Antibody substitutions at the surface of a DUF2442 protein

The binder, an antibody Fv, covers a mixed surface on a DUF2442 domain-containing protein from Mucilaginibacter sp., possibly one domain of the full protein. The patch takes in strands bearing charged and aromatic side chains, a neighbouring helix, a glycine-containing loop and the N-terminus. All structures and binding effects described here are inferred by computation, and none has been observed.

Target sequence: MIIIKSVSFENNNIIVQMSNGKIIETPINYYPNLSKGTKTQMDNYEIKGGGRWIHWEELDEDLSAEGFLSMEKTRH

Starting design: VH: EVQLQQSGPELVKPGASVKVSCKASGYSTTNRILYWVKQSHGKSLEWIGYIDRLVDVTSYNQKFKGKATLTVDKSSSTAFMHLNSLTSEDSAVYYCARFRFAGGELRGYWGQGTSVTVSS VL: DIVLTQSPASLAVSLGQRATISCKASQSLDLNGYGELNWYQQKPGQPPKLLIYAADERQSAIPARFSGSGSGTDFTLNIHPVQEEDAATYYCQQTMDYPLTFGGGTKLEIK

A model of the two together, with the target as the first chain:
Amino acid sequence: MIIIKSVSFENNNIIVQMSNGKIIETPINYYPNLSKGTKTQMDNYEIKGGGRWIHWEELDEDLSAEGFLSMEKTRH
Amino acid sequence: EVQLQQSGPELVKPGASVKVSCKASGYSTTNRILYWVKQSHGKSLEWIGYIDRLVDVTSYNQKFKGKATLTVDKSSSTAFMHLNSLTSEDSAVYYCARFRFAGGELRGYWGQGTSVTVSS
Amino acid sequence: DIVLTQSPASLAVSLGQRATISCKASQSLDLNGYGELNWYQQKPGQPPKLLIYAADERQSAIPARFSGSGSGTDFTLNIHPVQEEDAATYYCQQTMDYPLTFGGGTKLEIK
């Protein structure tokens, strides 16, 4: 299972480190609830389900490892 | 709030094809992954695959590659599973399902199921 | 593929007693300190209903008489005290690796 190890935010992108060593960078505006947040709110997340989920309770946003891998596949 | 409404039962002959629909109702979701699951009568469940409805990317269980094709029509918020070259082995109830974290917990949403019967 | 073996295949339990359902995996389901195992309840004519995720995390809508435990390859669903509405088939599901797989099911009947 490829899982989420960590995330960071840079230049209106979310930068996701995956357990297979891939780094996925995608515009934050793909995630409306996340992109409405302040920096403090976006930094306040939990990685859940052993790394399969990332969740922002305050922003009501939940993203999955599968979803990030899907975004990577469309980069061609 | 969010419901998955599936198309009605199908009775088809061997060799035919069938297209099962799964329509989301309610507000847009933050998680766009939709799973498809098969349950043969009196048996357990088998994962078929998923589709990411945002970008139309699919992932399949190898067992179902060539048998099932997952698509989405974004204008109608409807996902489809196409099963080809049907045999009696394909007779089952088929479910669509999605999951999300909300309120600090995992929540699952399942369609009501679509019965497919292949009769010779 | 990860094989999940449920036992027993069926059991009958008196009202108010304890039902214990086992799920054994062909390989470890431990991921970063979490057990990658879900439990579902399914009644005839209905889709599966998620009871427990991450081996022991009970969904808030689920009564406290349902509890999950275990780690590694051995997992248990407990129902105590068993009530009439608990008559159903119960499935475990692993979320550790693709393809996602399910146990064979355990049918619970109330005596």

Binder residues are labelled HC (heavy chain) or LC (light chain), and unlabelled residues belong to the target. Numbering runs sequentially along each chain. Each mutant is built on the running best, initially the starting design, and compared with it.

(1) With HC R100K, HC F101H and LC D97N, predicted binding is much weaker, and the starting design stays. In that design, CDR-H3 uses HC Arg100 to form salt bridges with Asp60 and Asp62, and HC Phe101 to lie against Lys48, Trp53 and His55. LC Asp97 only grazes Met1. The mutant cannot be placed reliably, so its contacts are unknown. Lysine keeps the charge but lacks arginine's broad hydrogen-bonding head, and histidine is smaller and more polar than phenylalanine; either could matter.

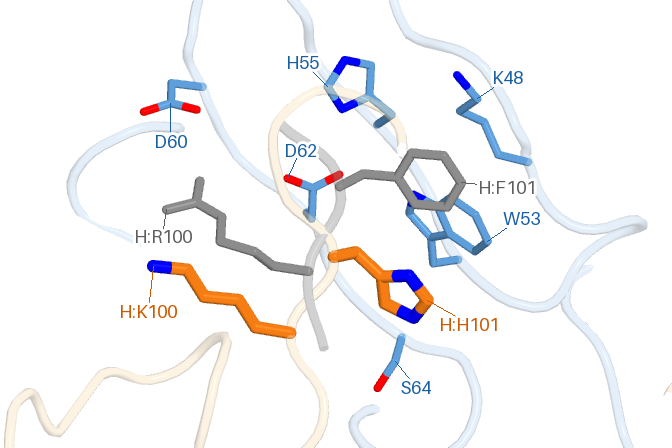
HC F101H and R100K near target Lys48, Trp53, His55, Asp60 and Asp62, with old side chains gray, new ones orange and target residues blue. These views use one predicted model apiece and draw its polar contacts as dashes; only those that persist from model to model count as bonds in the text.

(2) HC T29N, D52Y and F101W together are predicted to boost binding, and this mutant becomes the running best. HC Tyr52 trades the aspartate's hydrogen bond to Ser70 for packing along the helix at Gly67, Ser70 and Met71. HC Trp101 keeps the phenylalanine's partners and its backbone hydrogen bond to Asp62, and now also rests against that residue. HC position 29 has no lasting contact in either form. The larger rings plausibly bury enough surface to offset losses elsewhere, including HC Arg100's salt bridge to Asp62.

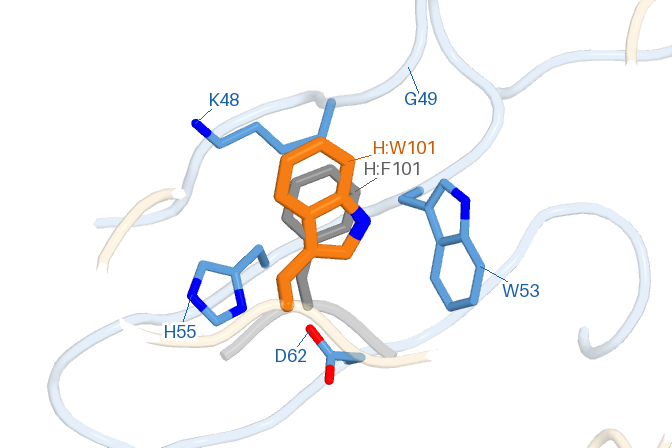
HC F101W beside target Lys48, Trp53, His55 and Asp62.

(3) HC L54A with LC T95S comes out far behind in the prediction and is dropped. HC Leu54 in CDR-H2 sits against Tyr30 and Met71, whereas alanine only brushes Tyr30 and Tyr31. LC Ser95 keeps one hydrogen bond to Arg52 but loses the one from its backbone. HC Tyr52 and HC Val55 also leave Ser70, suggesting a looser fit along the helix.

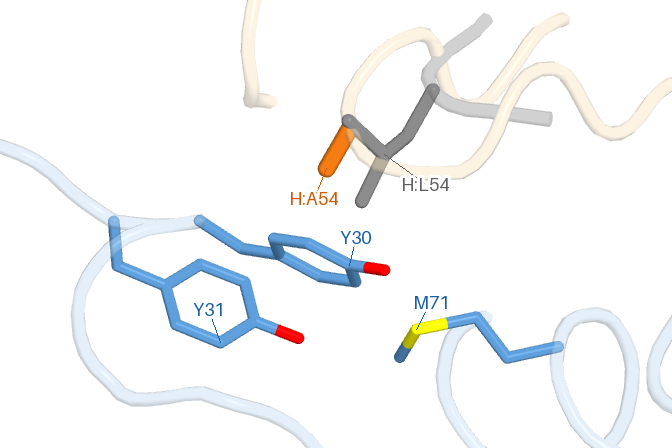
HC L54A near target Tyr30, Tyr31 and Met71.

(4) Under HC W101S and LC L31Q, the modelled interaction gets much weaker, so the running best is unchanged. HC Trp101 covers the strand surface around Trp53, and LC Leu31 meets Ile3, Gly50 and Arg52. No trustworthy placement emerges for the mutant. Both substitutions exchange hydrophobic surface for polar groups, a likely cost that cannot be divided between them.

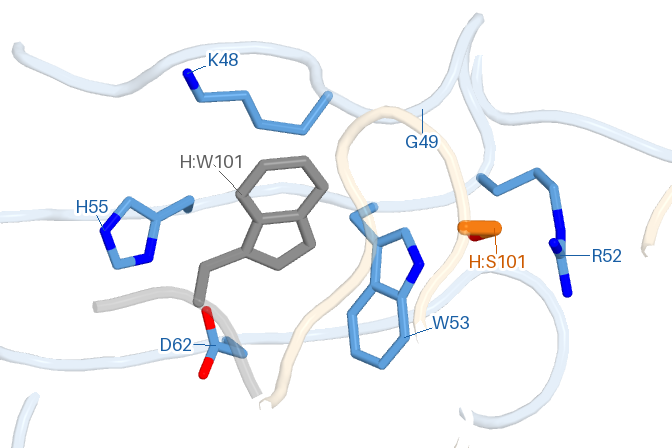
HC W101S, laid onto the earlier design's pose, near target Lys48, Trp53, His55 and Asp62.

(5) The modelled interface improves with HC A102R and E105R, and both are carried forward. HC position 102 skims His55 and Glu57 before and after, while HC position 105 stays clear of the target. The contacts do not explain the gain. Added positive charge may suit the acidic region around Glu57, Asp60 and Asp62.

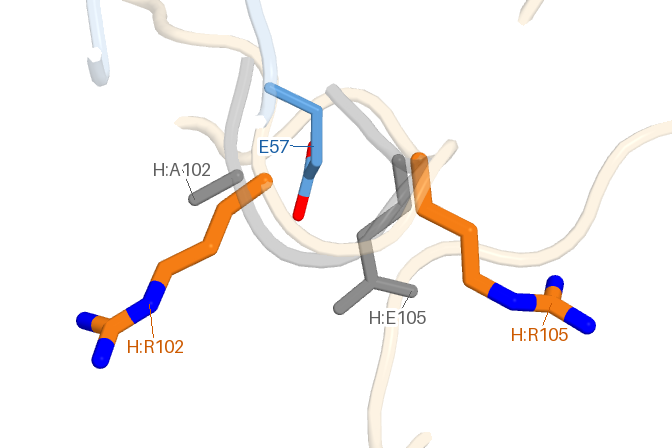
HC A102R and E105R with target Glu57.

(6) HC R100H plus LC T95L is predicted to diminish binding and is set aside. The HC Arg100 salt bridge to Asp60 becomes a hydrogen bond from a shorter, mostly neutral histidine. LC Leu95 lies against Arg52, which the threonine now only grazes. That extra packing may be too little to repay the lost charge pair.

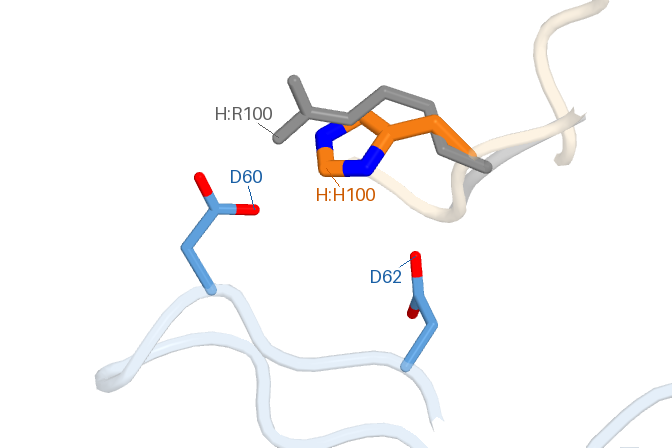
HC R100H near target Asp60 and Asp62.

(7) HC I33L with LC D30L comes out ahead in the prediction and becomes the running best. HC Leu33 rests on Glu66 just as isoleucine does, and neither residue at LC position 30 holds a contact. A subtler fit or the removal of a negative charge could help, but the contacts show no cause.

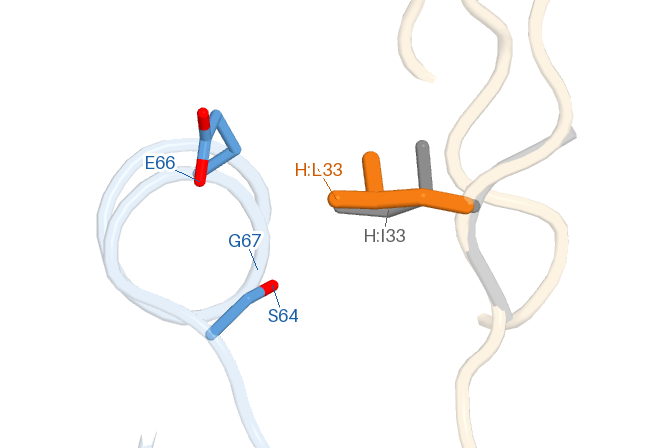
HC I33L near target Ser64, Glu66 and Gly67.

(8) With HC L54I and V55L, the modelled interface deteriorates sharply, and neither is kept. HC Ile54 touches Tyr30 and Tyr31 but gives up the leucine's contact with Met71. HC Leu55 reaches only Met71, where valine spans Ser70, Met71 and Thr74. Both replacements remain hydrophobic, so this helix appears sensitive to side-chain shape.

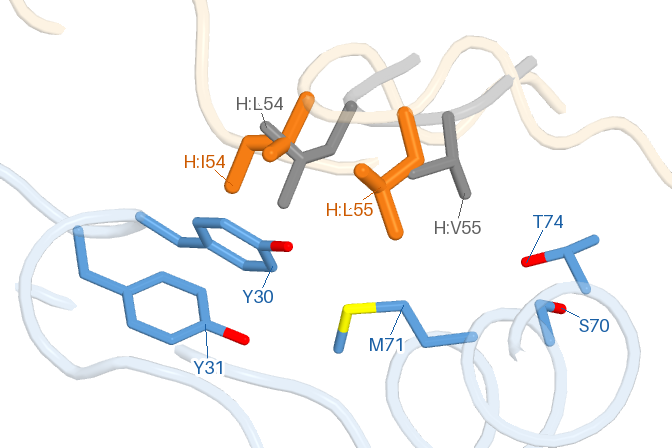
HC V55L and L54I near target Tyr30, Tyr31, Ser70, Met71 and Thr74.

(9) Predicted binding is stronger with HC R32Y, HC G104S and LC E36S, which all join the running best. Two salt bridges disappear, HC Arg32 to Glu61 and LC Glu36 to Arg52, and neither replacement makes a lasting contact. HC Ser104 adds only a faint touch on Glu46. Elsewhere, HC Asn31 settles against Tyr31 and LC Tyr34 against Gly49. The gain may come from these neighbours, and those two salt bridges appear dispensable.

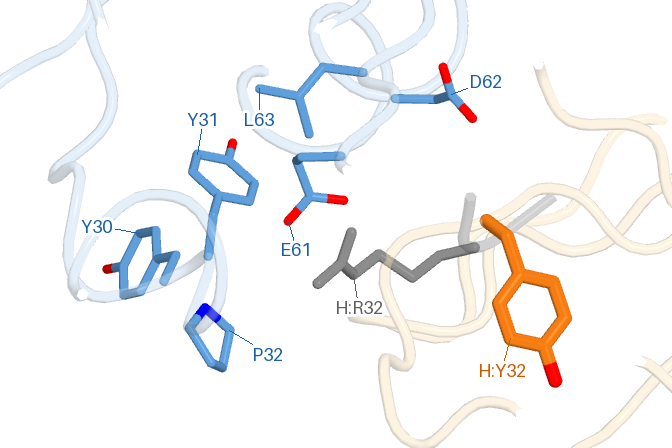
HC R32Y near target Tyr30, Tyr31, Glu61 and Asp62.

(10) HC N29I, LC N32S and LC Y98F leave predicted binding far weaker and are discarded. Lacking a hydroxyl, LC Phe98 still lies on Glu66 but cannot hydrogen-bond to it, and it loses Met1 too. LC Ser32 retains only a slight touch on Gly50, and HC Ile29 loses the asparagine's marginal contacts. HC Tyr52 also leaves Ser70 and Met71, so the cost is probably spread across several sites.

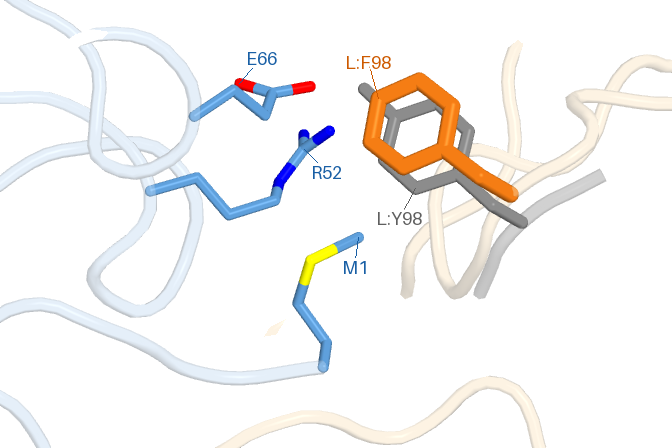
LC Y98F near target Met1, Arg52 and Glu66.

(11) HC T58A with HC G103S comes out about level in the prediction, and the running best stands. HC Ala58 gains only a glancing contact with Lys73. HC position 103 hydrogen-bonds to Glu57 through its backbone, which serine can do as well as glycine.

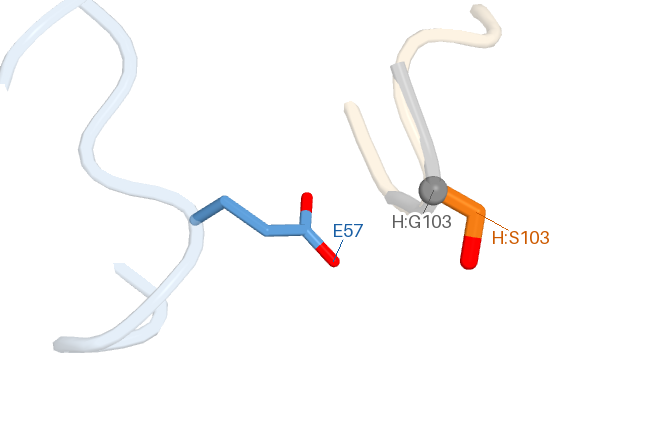
HC G103S beside target Glu57.

(12) Pairing HC F99Y with HC G103S leaves the modelled interaction essentially unchanged, and neither is adopted. Neither ring at HC position 99 engages the target consistently, so the added hydroxyl has no evident partner there. The backbone bond to Glu57 again survives.

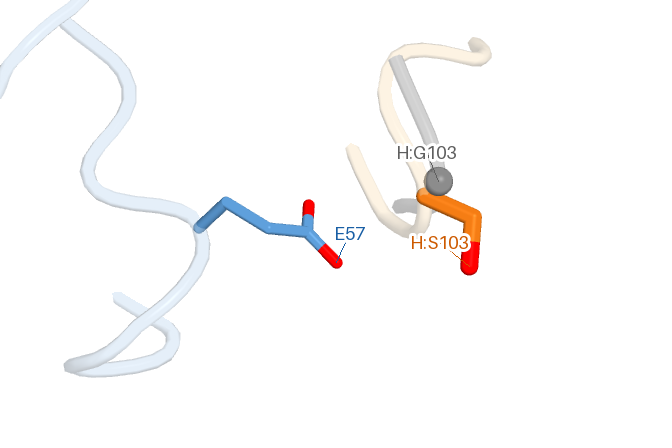
HC G103S and target Glu57.

(13) For HC T58A with LC M96E, predicted binding holds about steady, and the running best is retained. HC position 58 stays off the target, while LC position 96 grazes Met1 as either residue. Such peripheral sites seem tolerant, even of a new charge.

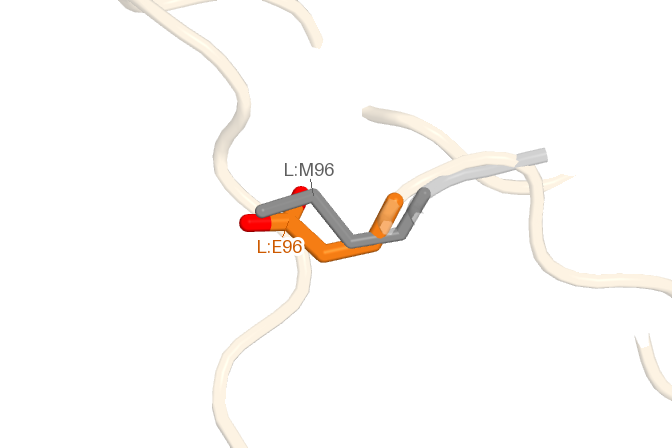
LC M96E, with no target residue close enough to be drawn.

(14) HC Y50G, HC R100G and LC Y34V are predicted to diminish binding greatly and go no further. The glycines remove HC Tyr50's packing against Glu66 and HC Arg100's salt bridge to Asp60. LC Val34 keeps Gly50 but no longer reaches Gly49, where the tyrosine's flat ring suits a loop without side chains. Three contacts shrink at once, so none can take the blame alone.

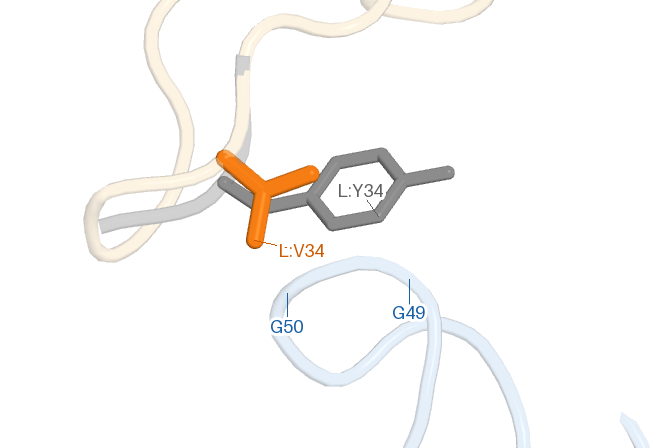
LC Y34V beside target Gly49 and Gly50.

(15) The modelled interaction gets weaker with HC R100S and LC Y98H, so both are left out. HC Ser100 loses the Asp60 salt bridge and merely brushes Asp62. LC His98 stays against Glu66 but lacks the tyrosine's hydrogen bond and Met1 contact. Both replacements are probably too short, and new hydrogen bonds to Asn33 and Lys48 elsewhere do not compensate.

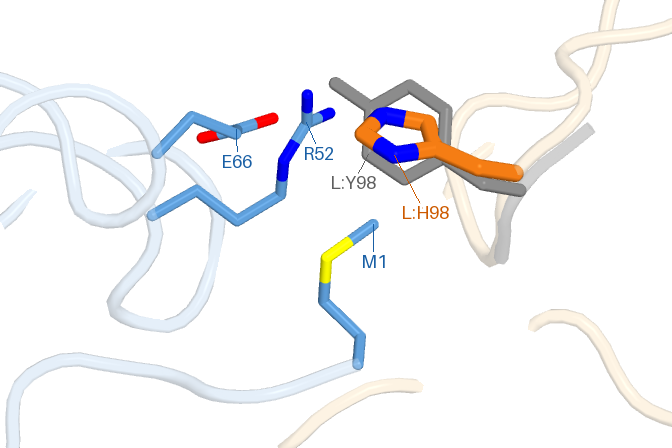
LC Y98H near target Met1, Arg52 and Glu66.

(16) LC Y34R with LC Y98T comes out behind in the prediction and is not kept. The two tyrosines cover Gly49 and Gly50, and Met1 and Glu66, respectively. Neither replacement maintains any target contact, which suggests that the light chain relies on these rings.

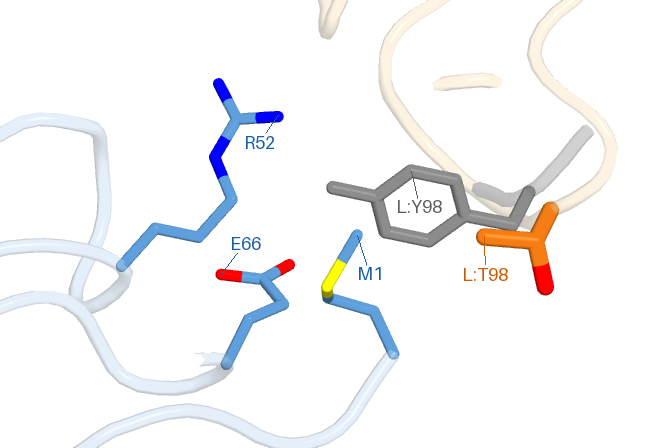
LC Y98T near target Met1, Arg52 and Glu66.

(17) With HC Y27F, HC S104I and LC L31F, the modelled interface deteriorates markedly, and the running best remains. HC Phe27 lacks the hydroxyl that bonds to the Asp60 backbone. HC Ile104 loses serine's light contacts with Glu46 and Glu57, placing a hydrophobic group near charged residues. LC Phe31 adds Met1 to Ile3 and Arg52, and HC Arg100 regains Asp62. The lost hydrogen bond or awkward bulk may outweigh these gains, though the contacts do not settle it.

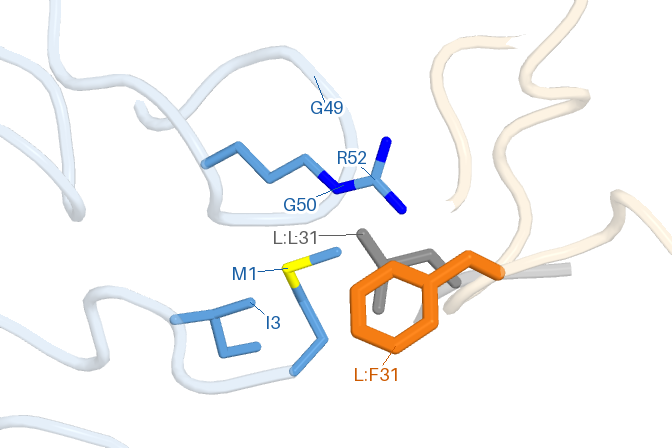
LC L31F near target Met1, Ile3, Gly50 and Arg52.

The best design overall is mutant 9, which has a confidently modelled interface and far stronger predicted binding than the starting design. It carries HC T29N, R32Y, I33L, D52Y, F101W, A102R, G104S and E105R, with LC D30L and E36S.

Final design: VH: EVQLQQSGPELVKPGASVKVSCKASGYSNTNYLLYWVKQSHGKSLEWIGYIYRLVDVTSYNQKFKGKATLTVDKSSSTAFMHLNSLTSEDSAVYYCARFRWRGSRLRGYWGQGTSVTVSS VL: DIVLTQSPASLAVSLGQRATISCKASQSLLLNGYGSLNWYQQKPGQPPKLLIYAADERQSAIPARFSGSGSGTDFTLNIHPVQEEDAATYYCQQTMDYPLTFGGGTKLEIK

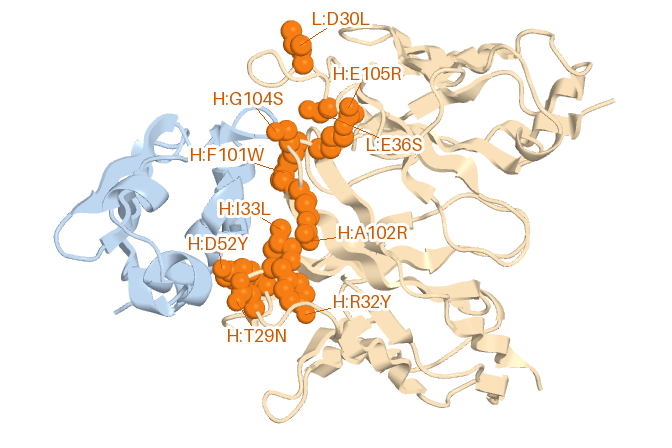
The whole final complex, with the target pale blue, the binder pale orange and side chains that differ from the start as orange spheres.

The predictions favor a large aromatic at HC position 101 over Lys48, Trp53 and His55, with HC Arg100 paired to Asp60 and HC Tyr27 bonded to that residue's backbone. Extra positive charge in CDR-H3 may help. Along the helix, they favor HC Tyr52, Leu54 and Val55 around Ser70 and Met71. Glu66 is best served by packing from HC Leu33 and HC Tyr50 and a hydrogen bond from LC Tyr98. LC Leu31 covers Ile3 and Arg52, and LC Tyr34 covers the glycine loop.

The models argue against shrinking these side chains, removing the hydroxyls of HC Tyr27 or LC Tyr98, replacing HC Arg100, or reshaping the CDR-H2 hydrophobic pair. HC positions 58, 99 and 103 and LC position 96 tolerate the substitutions tried. Because every mutant combines substitutions, each single-position preference remains an inference.